Target, a HupH hydrogenase expression protein C-terminal domain-containing protein from Alphaproteobacteria: MAAKAEDSPLAMALLREISAALADYLETGETAVIDLKSLPMLDADRDALADLLGEGEVTATLNVAGESEVRETGYAGVWWVRHFGADRKLAAEQIEITAVPEILLAHRDDIAAAADRLAASLKTDPPEPMTTLDRDTHHV

Starting binder, a 116-residue nanobody: QLQLVESGGGLVQAGGSMRLSCAASGSVSGGVMGWHRQAPGKQRELVAAILGDVARYDDSVKGRFTISRDNTKNTVYLQMNSLKVEDTAVYYCARKYFTSTSEDYWGQGTQVTVSS

A model of the two together, with the target as the first chain:
């Protein structure tokens, strides 16, 4: 009598919470984060949840003070996110309900710094094309 | 603002039983309700949690401890049987929400001491 993925009561309970969170997202735009480390999950529970959620097309790896992995599930708006500490141990494991996990977004301050650095780099390289209109240097 | 208050701790002999209660100022029916413990010099560890009607336990307490909740009383219980000296710890009740604002709520803790 082999266990099936839907025979994990915990995985099914989590799937119901994910379904409710998706409905809430559609209605109000509220995102959700389900902290999988808040439960004593068996490996079988984790495997069952992974089988039930499936895999989507997007994966990302981020290297900021350790590694983070972001994986789209087979359900649009449902993401599996894992954060590893500097010792490469799993520090956090989450299901995120959102259009795009916030960790993937460039922070505005970082974008501003990059713009400044790029502009500075161009000043030490060959001159800009003569057809370039530099509105910041016009002092009329 | 949810408040959690643990009670029922104290001194018990090894092999004995004890029931902890966690009274909540609001509903305990949503999200994860859990019991954690912290022994002297150790990190706080998750002991038991309940989501919906599904309970899960740390291996060290499986078969001996039972988590339950009574939604009409806004109370979560931890029934502890066959207690061992290594179960000695401060026990905390916790609530975790599944929202974009990750607010954890913790009780003040109740001491459980198991004597040999």
């Amino acid at each position: 009598m082999a266990a099936k993925a839907e025979d994990s009561p915990l995985a099914m309970a989590l799937l119901r919470e994910i379904s409710a969170a998706l409905a809430d997202y559609l209605e109000t735009g509220e995102t959700a984060v389900i902290d999988l480390k808040s439960l004593p999950m068996l490996d079988a529970d984790r495997d069952a949840l992974a089988d039930l959620l499936g895999e989507g097309e997007v994966t990302a790896t981020l290297n900021v003070a350790g590694e983070s992995e972001v994986r789209e599930t087979g359900y649009a708006g449902v993401w599996w996110v894992r954060h590893f500490g500097a010792d490469r141990k799993l520090a956090a494991e989450q299901i995120e309900i959102t259009a795009v996990p916030e960790i993937l977004l460039a922070h505005r301050d970082d974008i501003a710094a990059a713009a400044d650095r790029l502009a500075a780099s161009l000043k030490t390289d060959p001159p800009e094309p003569m057809t370039t209109l530099d509105r910041d240097t016009h002092h009329v | 603002q949810l408040q959690l208050v643990e009670s029922g701790g104290g001194l018990v002999q090894a092999g004995g039983s004890m029931r902890l209660s966690c009274a909540a100022s609001g509903s305990v029916s949503g999200g994860v309700m859990g019991w954690h413990r912290q022994a002297p010099g150790k990190q706080r560890e998750l002991v038991a949690a309940i989501l919906g009607d599904v309970a899960r336990y740390d291996d060290s307490v499986k078969g001996r401890f039972t988590i339950s909740r009574d939604n009409t009383k806004n109370t979560v219980y931890l029934q502890m049987n066959s207690l061992k000296v290594e179960d000695t710890a401060v026990y905390y009740c916790a609530r975790k929400y599944f929202t974009s604002t990750s607010e954890d709520y913790w009780g003040q803790g109740t001491q459980v001491t198991v004597s040999s």

The target site combines a helix bearing P9, L10, A13, L14 and E17, a strand from A32 to D35 just after T31, and a loop bearing S38, L39 and P40. Its hydrophobic side chains lie alongside three acids, E17, D35 and D45.

Numbering is sequential along each chain and follows no antibody scheme. Each mutant is built on the best design so far, called the parent. All structures and binding changes are computed, and none is measured in the lab.

## Mutant 1: S100A+S102N

In the binder's CDR3, S100 rests against target T31 and shares a backbone hydrogen bond with it, while S102 has no steady partner. The variant is predicted to gain affinity and becomes the parent.

A100 keeps the hydrogen bond, which needs no serine hydroxyl. N102 grazes target V33, and binder K96 now packs against its salt-bridge partner, target D35. The fit along the strand may improve, though neither swap can be credited alone.

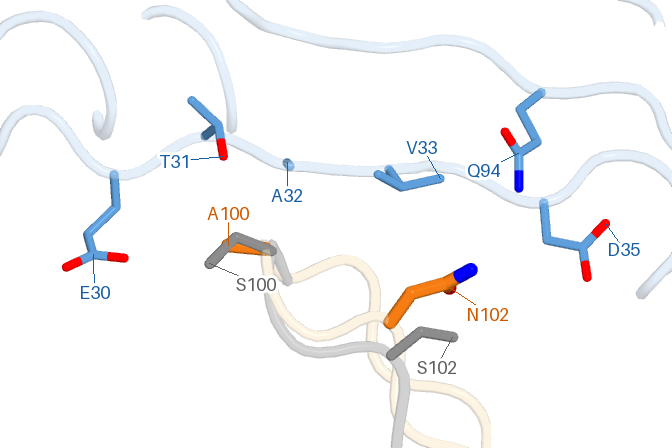
S100A+S102N beside target T31, V33 and D35, with old side chains gray, new ones orange and target residues blue. Here and below, any dashes link polar atoms that lie close in one sampled model; the text follows the consensus of the predictions, so the two can differ.

## Mutant 2: L51H+F98Y

L51 in CDR2 lies against target A13, L14, E17 and L39, and F98 in CDR3 against target E17 and I34. The prediction places this pair far below the parent.

No reliable pose emerges. Both swaps put polar groups into largely hydrophobic packing, which may be costly.

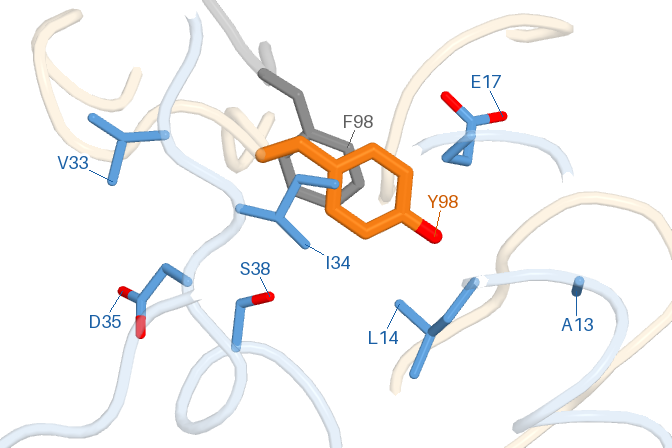
F98Y laid onto the parent's pose, near target E17 and I34.

## Mutant 3: V32I+T101D

V32 in CDR1 contacts target L39, while T101 in CDR3 makes no lasting contact. The variant is predicted to outperform the parent, and both swaps carry forward.

I32 still meets L39, D101 stays free, and binder K96 loses its packing with target S38. Isoleucine's extra carbon may fit L39 better, but the contacts do not establish the cause.

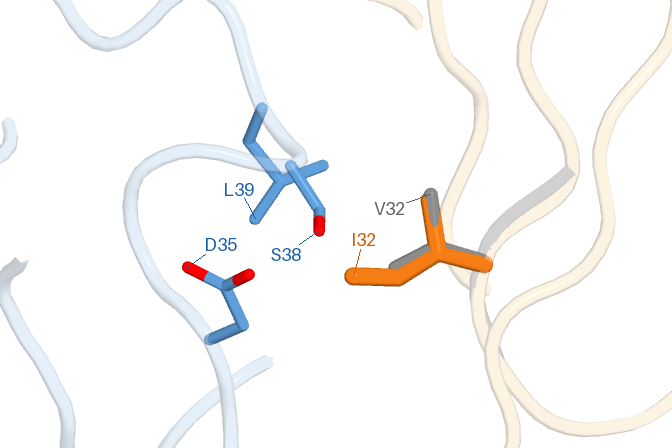
V32I beside target S38 and L39.

## Mutant 4: R56Y

R56 in CDR2 lies against target L10 and P40 and forms a salt bridge with target D45. The model says R56Y greatly weakens the interface.

The binder cannot be placed with confidence. Tyrosine removes the charge, and its rigid ring may fit poorly where a flexible chain lay.

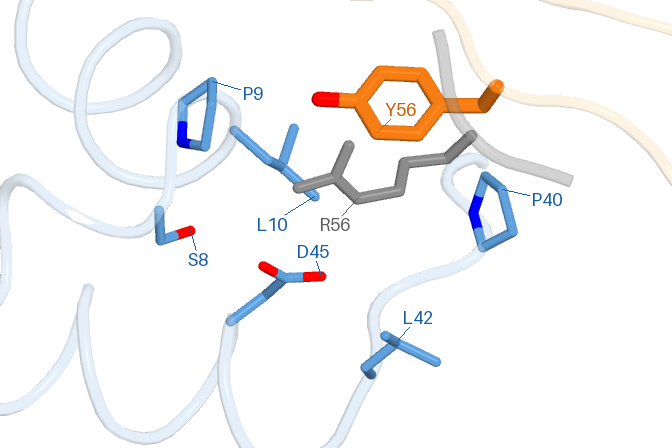
R56Y among target L10, P40 and D45.

## Mutant 5: I32V+A100S

These swaps restore two starting residues. In the parent, I32 contacts target L39 and A100 brushes target T31, A32 and V33. The mutant is predicted to bind less tightly than the parent.

V32 retains L39, while S100 packs against T31 and makes a backbone hydrogen bond to it. Binder K96 shifts its packing from target D35 to S38. At least one of I32 and A100 therefore appears useful.

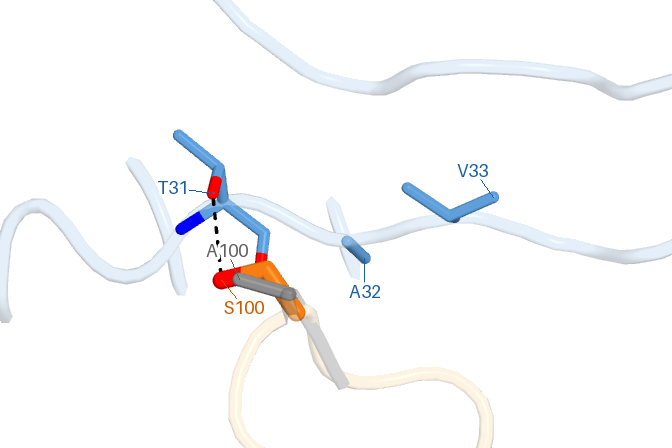
A100S beside target T31, A32 and V33.

## Mutant 6: Y97A

Y97 in CDR3 only skims target V33. The computed effect of Y97A on binding is positive, making this the new parent.

A97 has no steady contact, but binder T99 gains a backbone hydrogen bond with V33, and binder K96 regains target S38. Removing the ring plausibly lets CDR3 settle against the target strand.

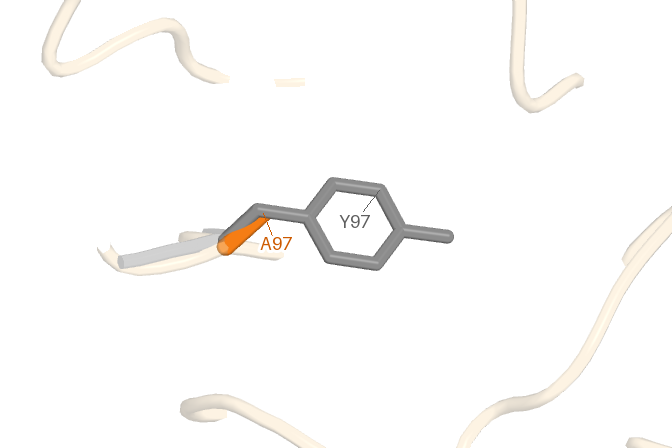
Y97A, with no target residue near enough to draw.

## Mutant 7: L51S+F98Y

Binder L51 now touches target L10, A13, L14 and E17, while F98 meets target E17 and I34. The variant is expected to lose much of its affinity.

It has no dependable pose. Small, polar serine probably cannot replace leucine against the helix. F98Y is shared with mutant 2, however, and could account for both losses.

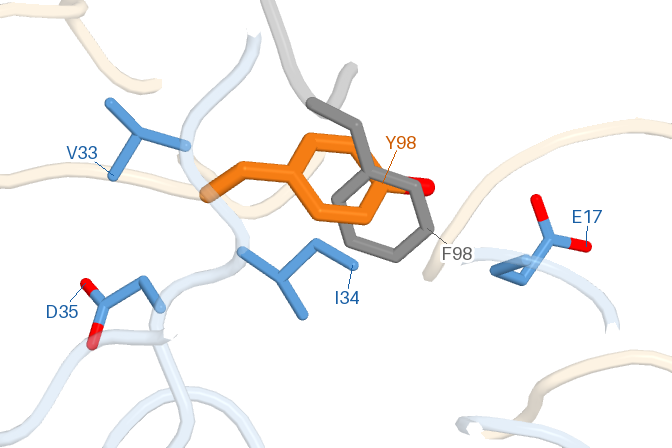
F98Y overlaid on the parent's pose, with target E17, V33 and I34.

## Mutant 8: A49V

A49 in CDR2 sits against target L39. The prediction ranks A49V below the parent.

V49 contacts target P40 instead. Binder L46, in the framework, loses target S38 and L39, and binder L51 loses target L10. The branched side chain seems to wedge apart a close fit.

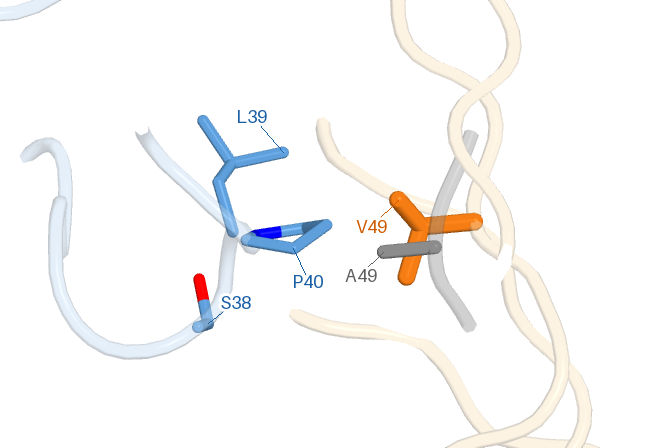
A49V next to target S38, L39 and P40.

## Mutant 9: K96L

K96 in CDR3 packs against target D35 and S38 and pairs its charge with D35. In the model, K96L performs far worse than the parent.

L96 keeps only S38. Binder L51 also loses target L10, and binder T99 loses its hydrogen bond to target V33. The salt bridge, which leucine cannot make, likely anchors CDR3.

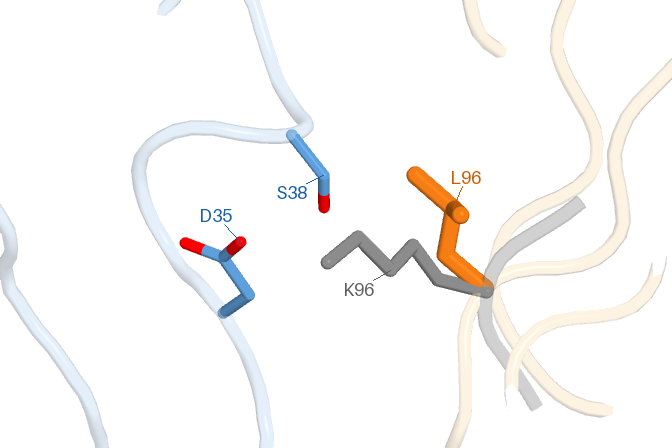
K96L beside target D35 and S38.

## Mutant 10: A55G+D104T

Neither A55 in CDR2 nor D104 in CDR3 steadily touches the target. The model says the pair strengthens the interface, so both swaps are kept.

The new residues make no steady contact either, and binder T99 loses its backbone bond to target V33. The contacts do not explain the gain. Backbone freedom from glycine, or less negative charge toward an acidic site, might contribute.

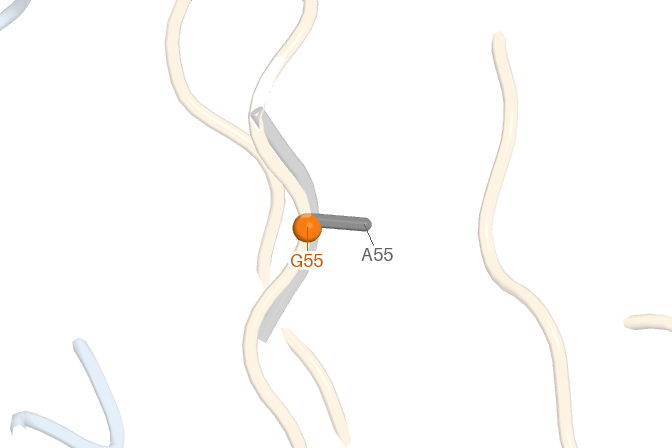
A55G, with no target residue within drawing range.

## Mutant 11: R56L+K96H

Binder R56 and K96 form the salt bridges to target D45 and D35, respectively. The modelled complex is far less tight than the parent's.

No trustworthy pose is found. Leucine is uncharged and histidine mostly so, which probably removes both bridges. Given K96L, the swap at 96 could be enough to explain the loss.

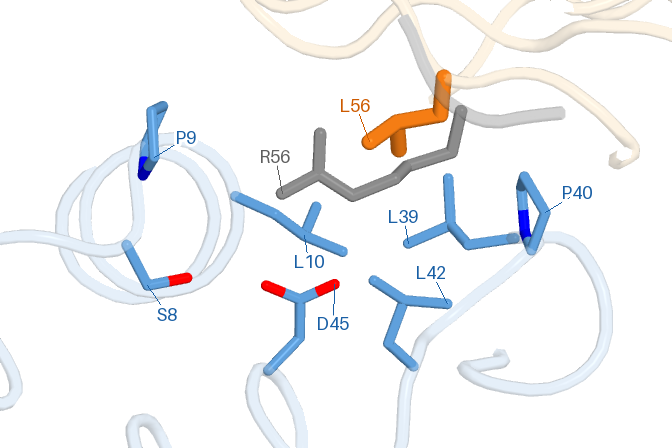
R56L near target L10, P40 and D45.

## Mutant 12: F98K

Binder F98 lies against target E17 and I34, and its backbone bonds to that of target V33. The predicted effect of F98K is negative.

K98 keeps the backbone bond and forms a salt bridge with E17, which also gains a hydrogen bond from the backbone of binder G31. These polar contacts apparently do not repay the lost ring packing.

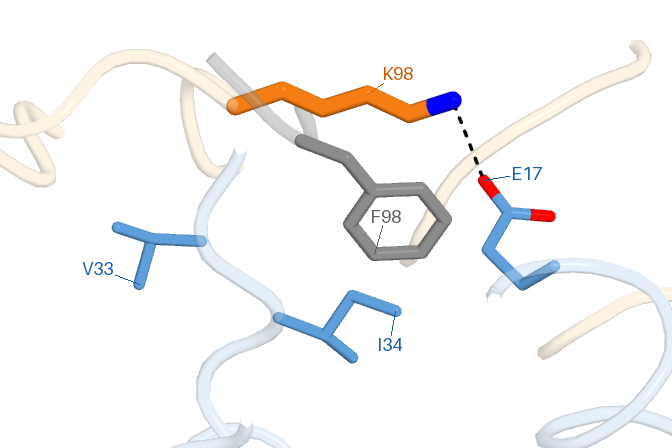
F98K with target E17, V33 and I34.

## Mutant 13: F98E+T99I

Binder F98 packs with target E17 and I34, while T99 lightly touches target A32 and V33. The variant is predicted to lose affinity sharply.

Its pose is uncertain. Glutamate would replace the ring with a negative charge near E17, a likely repulsion, though T99I may also contribute.

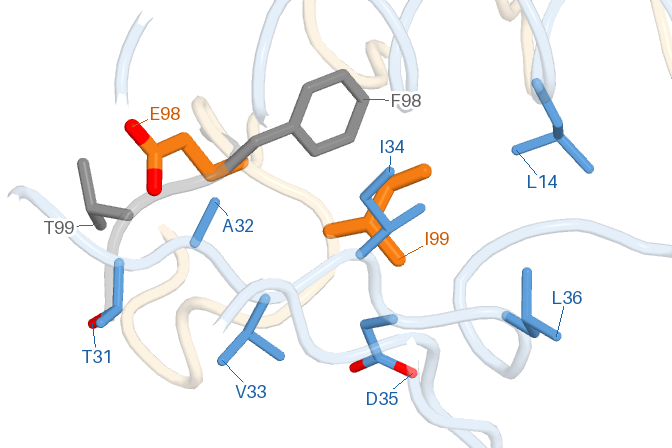
F98E+T99I laid onto the parent's pose, along target V33, I34 and D35.

## Mutant 14: L51H+Y57N

Binder L51 covers target L10, A13, L14 and E17, and Y57 in CDR2 just reaches target P40. The calculation puts the pair far below the parent.

There is no convincing pose. F98 is intact this time, which adds to the suspicion that position 51 tolerates polarity poorly, but Y57N cannot be excluded.

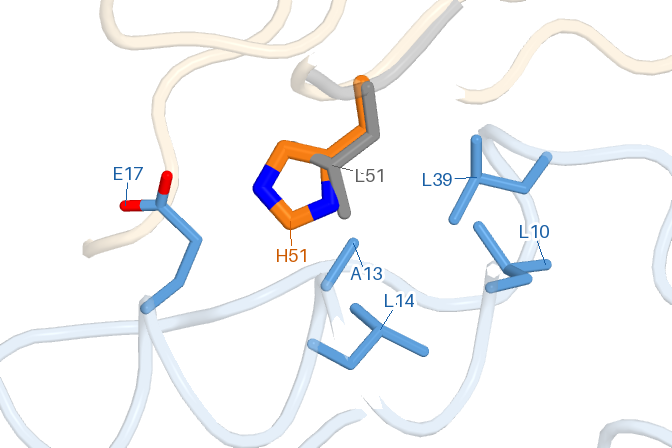
L51H overlaid on the parent's pose, facing target L10, A13, L14 and E17.

## Mutant 15: R56S

Binder R56 contacts target L10 and P40 and bridges to target D45. R56S is predicted to perform about on par with the parent, which is retained.

S56 still touches L10 and P40 and hydrogen-bonds to the P40 backbone. Binder L51 trades target L10 for L39, and binder V54 gains target A13. The salt bridge thus looks replaceable, suggesting that tyrosine's problem is more shape than charge.

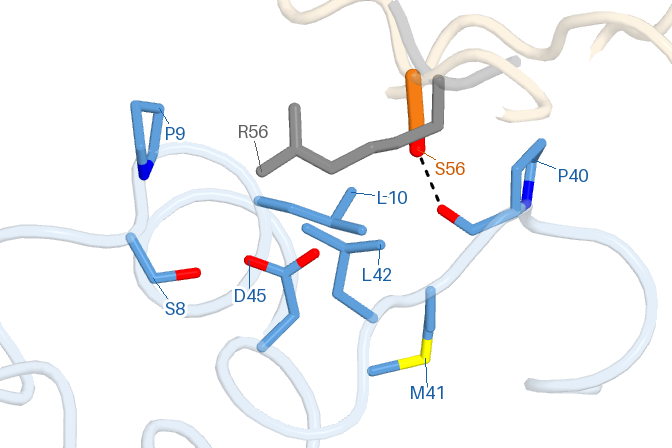
R56S among target L10, P40 and D45.

## Mutant 16: I32V+L51I

Binder I32 meets target S38 and L39, and L51 meets target L10, A13, L14 and E17. The model says these swaps weaken the interface.

V32 keeps only L39 and I51 only L10. Binder L46 loses target S38 and L39, and binder A49 moves from L39 to target P40. New hydrogen bonds, from binder G31 to E17 and binder R56 to P40, do not make up the difference. Isoleucine's branching near the backbone may suit the helix poorly, though I32V also appears in the weaker mutant 5.

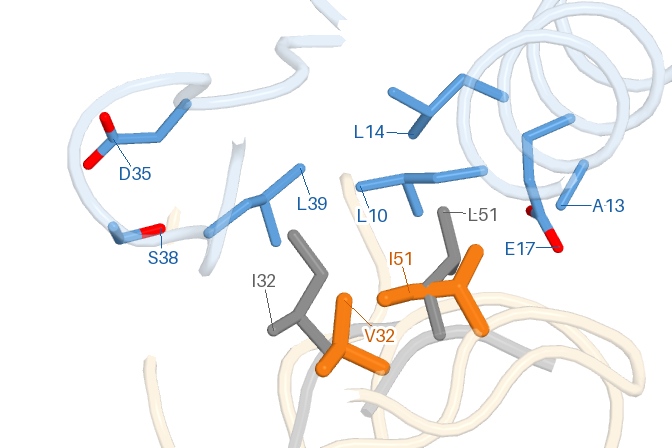
I32V+L51I with target L10, A13, L14, E17, S38 and L39.

## The best design and what the target wants

Mutant 10 is the best design, with a confidently modelled interface and far better predicted binding than the start. It carries V32I+A55G+Y97A+S100A+T101D+S102N+D104T.

Final sequence: QLQLVESGGGLVQAGGSMRLSCAASGSVSGGIMGWHRQAPGKQRELVAAILGDVGRYDDSVKGRFTISRDNTKNTVYLQMNSLKVEDTAVYYCARKAFTADNETYWGQGTQVTVSS

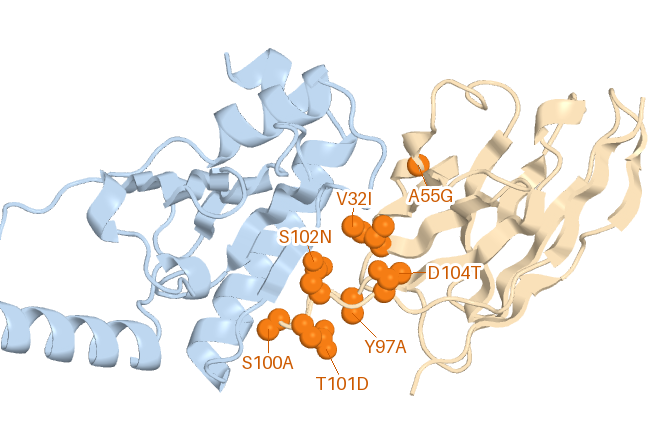
The final complex, with the target pale blue, the binder pale orange and side chains changed from the start as orange spheres.

The predictions favor keeping the central contacts and adjusting their surroundings. Alanine is preferred to tyrosine at binder position 97, the only gain traced to a single swap. The other retained swaps arrive in pairs, including I32 against target S38 and L39, and N102 against target V33.

At the centre, they favor a binder with leucine at 51 on the target helix, phenylalanine at 98 against target E17 and I34, and lysine at 96 paired with target D35. Binder L46 and a small A49 fit the loop around target L39, while binder V54 covers target P9 and L10. Binder position 56 accepts arginine or serine, each combining packing with a polar bond.

The predictions argue against more bulk at 49, tyrosine at 56, loss of the positive charge at 96 and a charged residue at 98. Polar residues or isoleucine at 51, and tyrosine at 98, also look unfavorable, though that evidence comes only from paired swaps.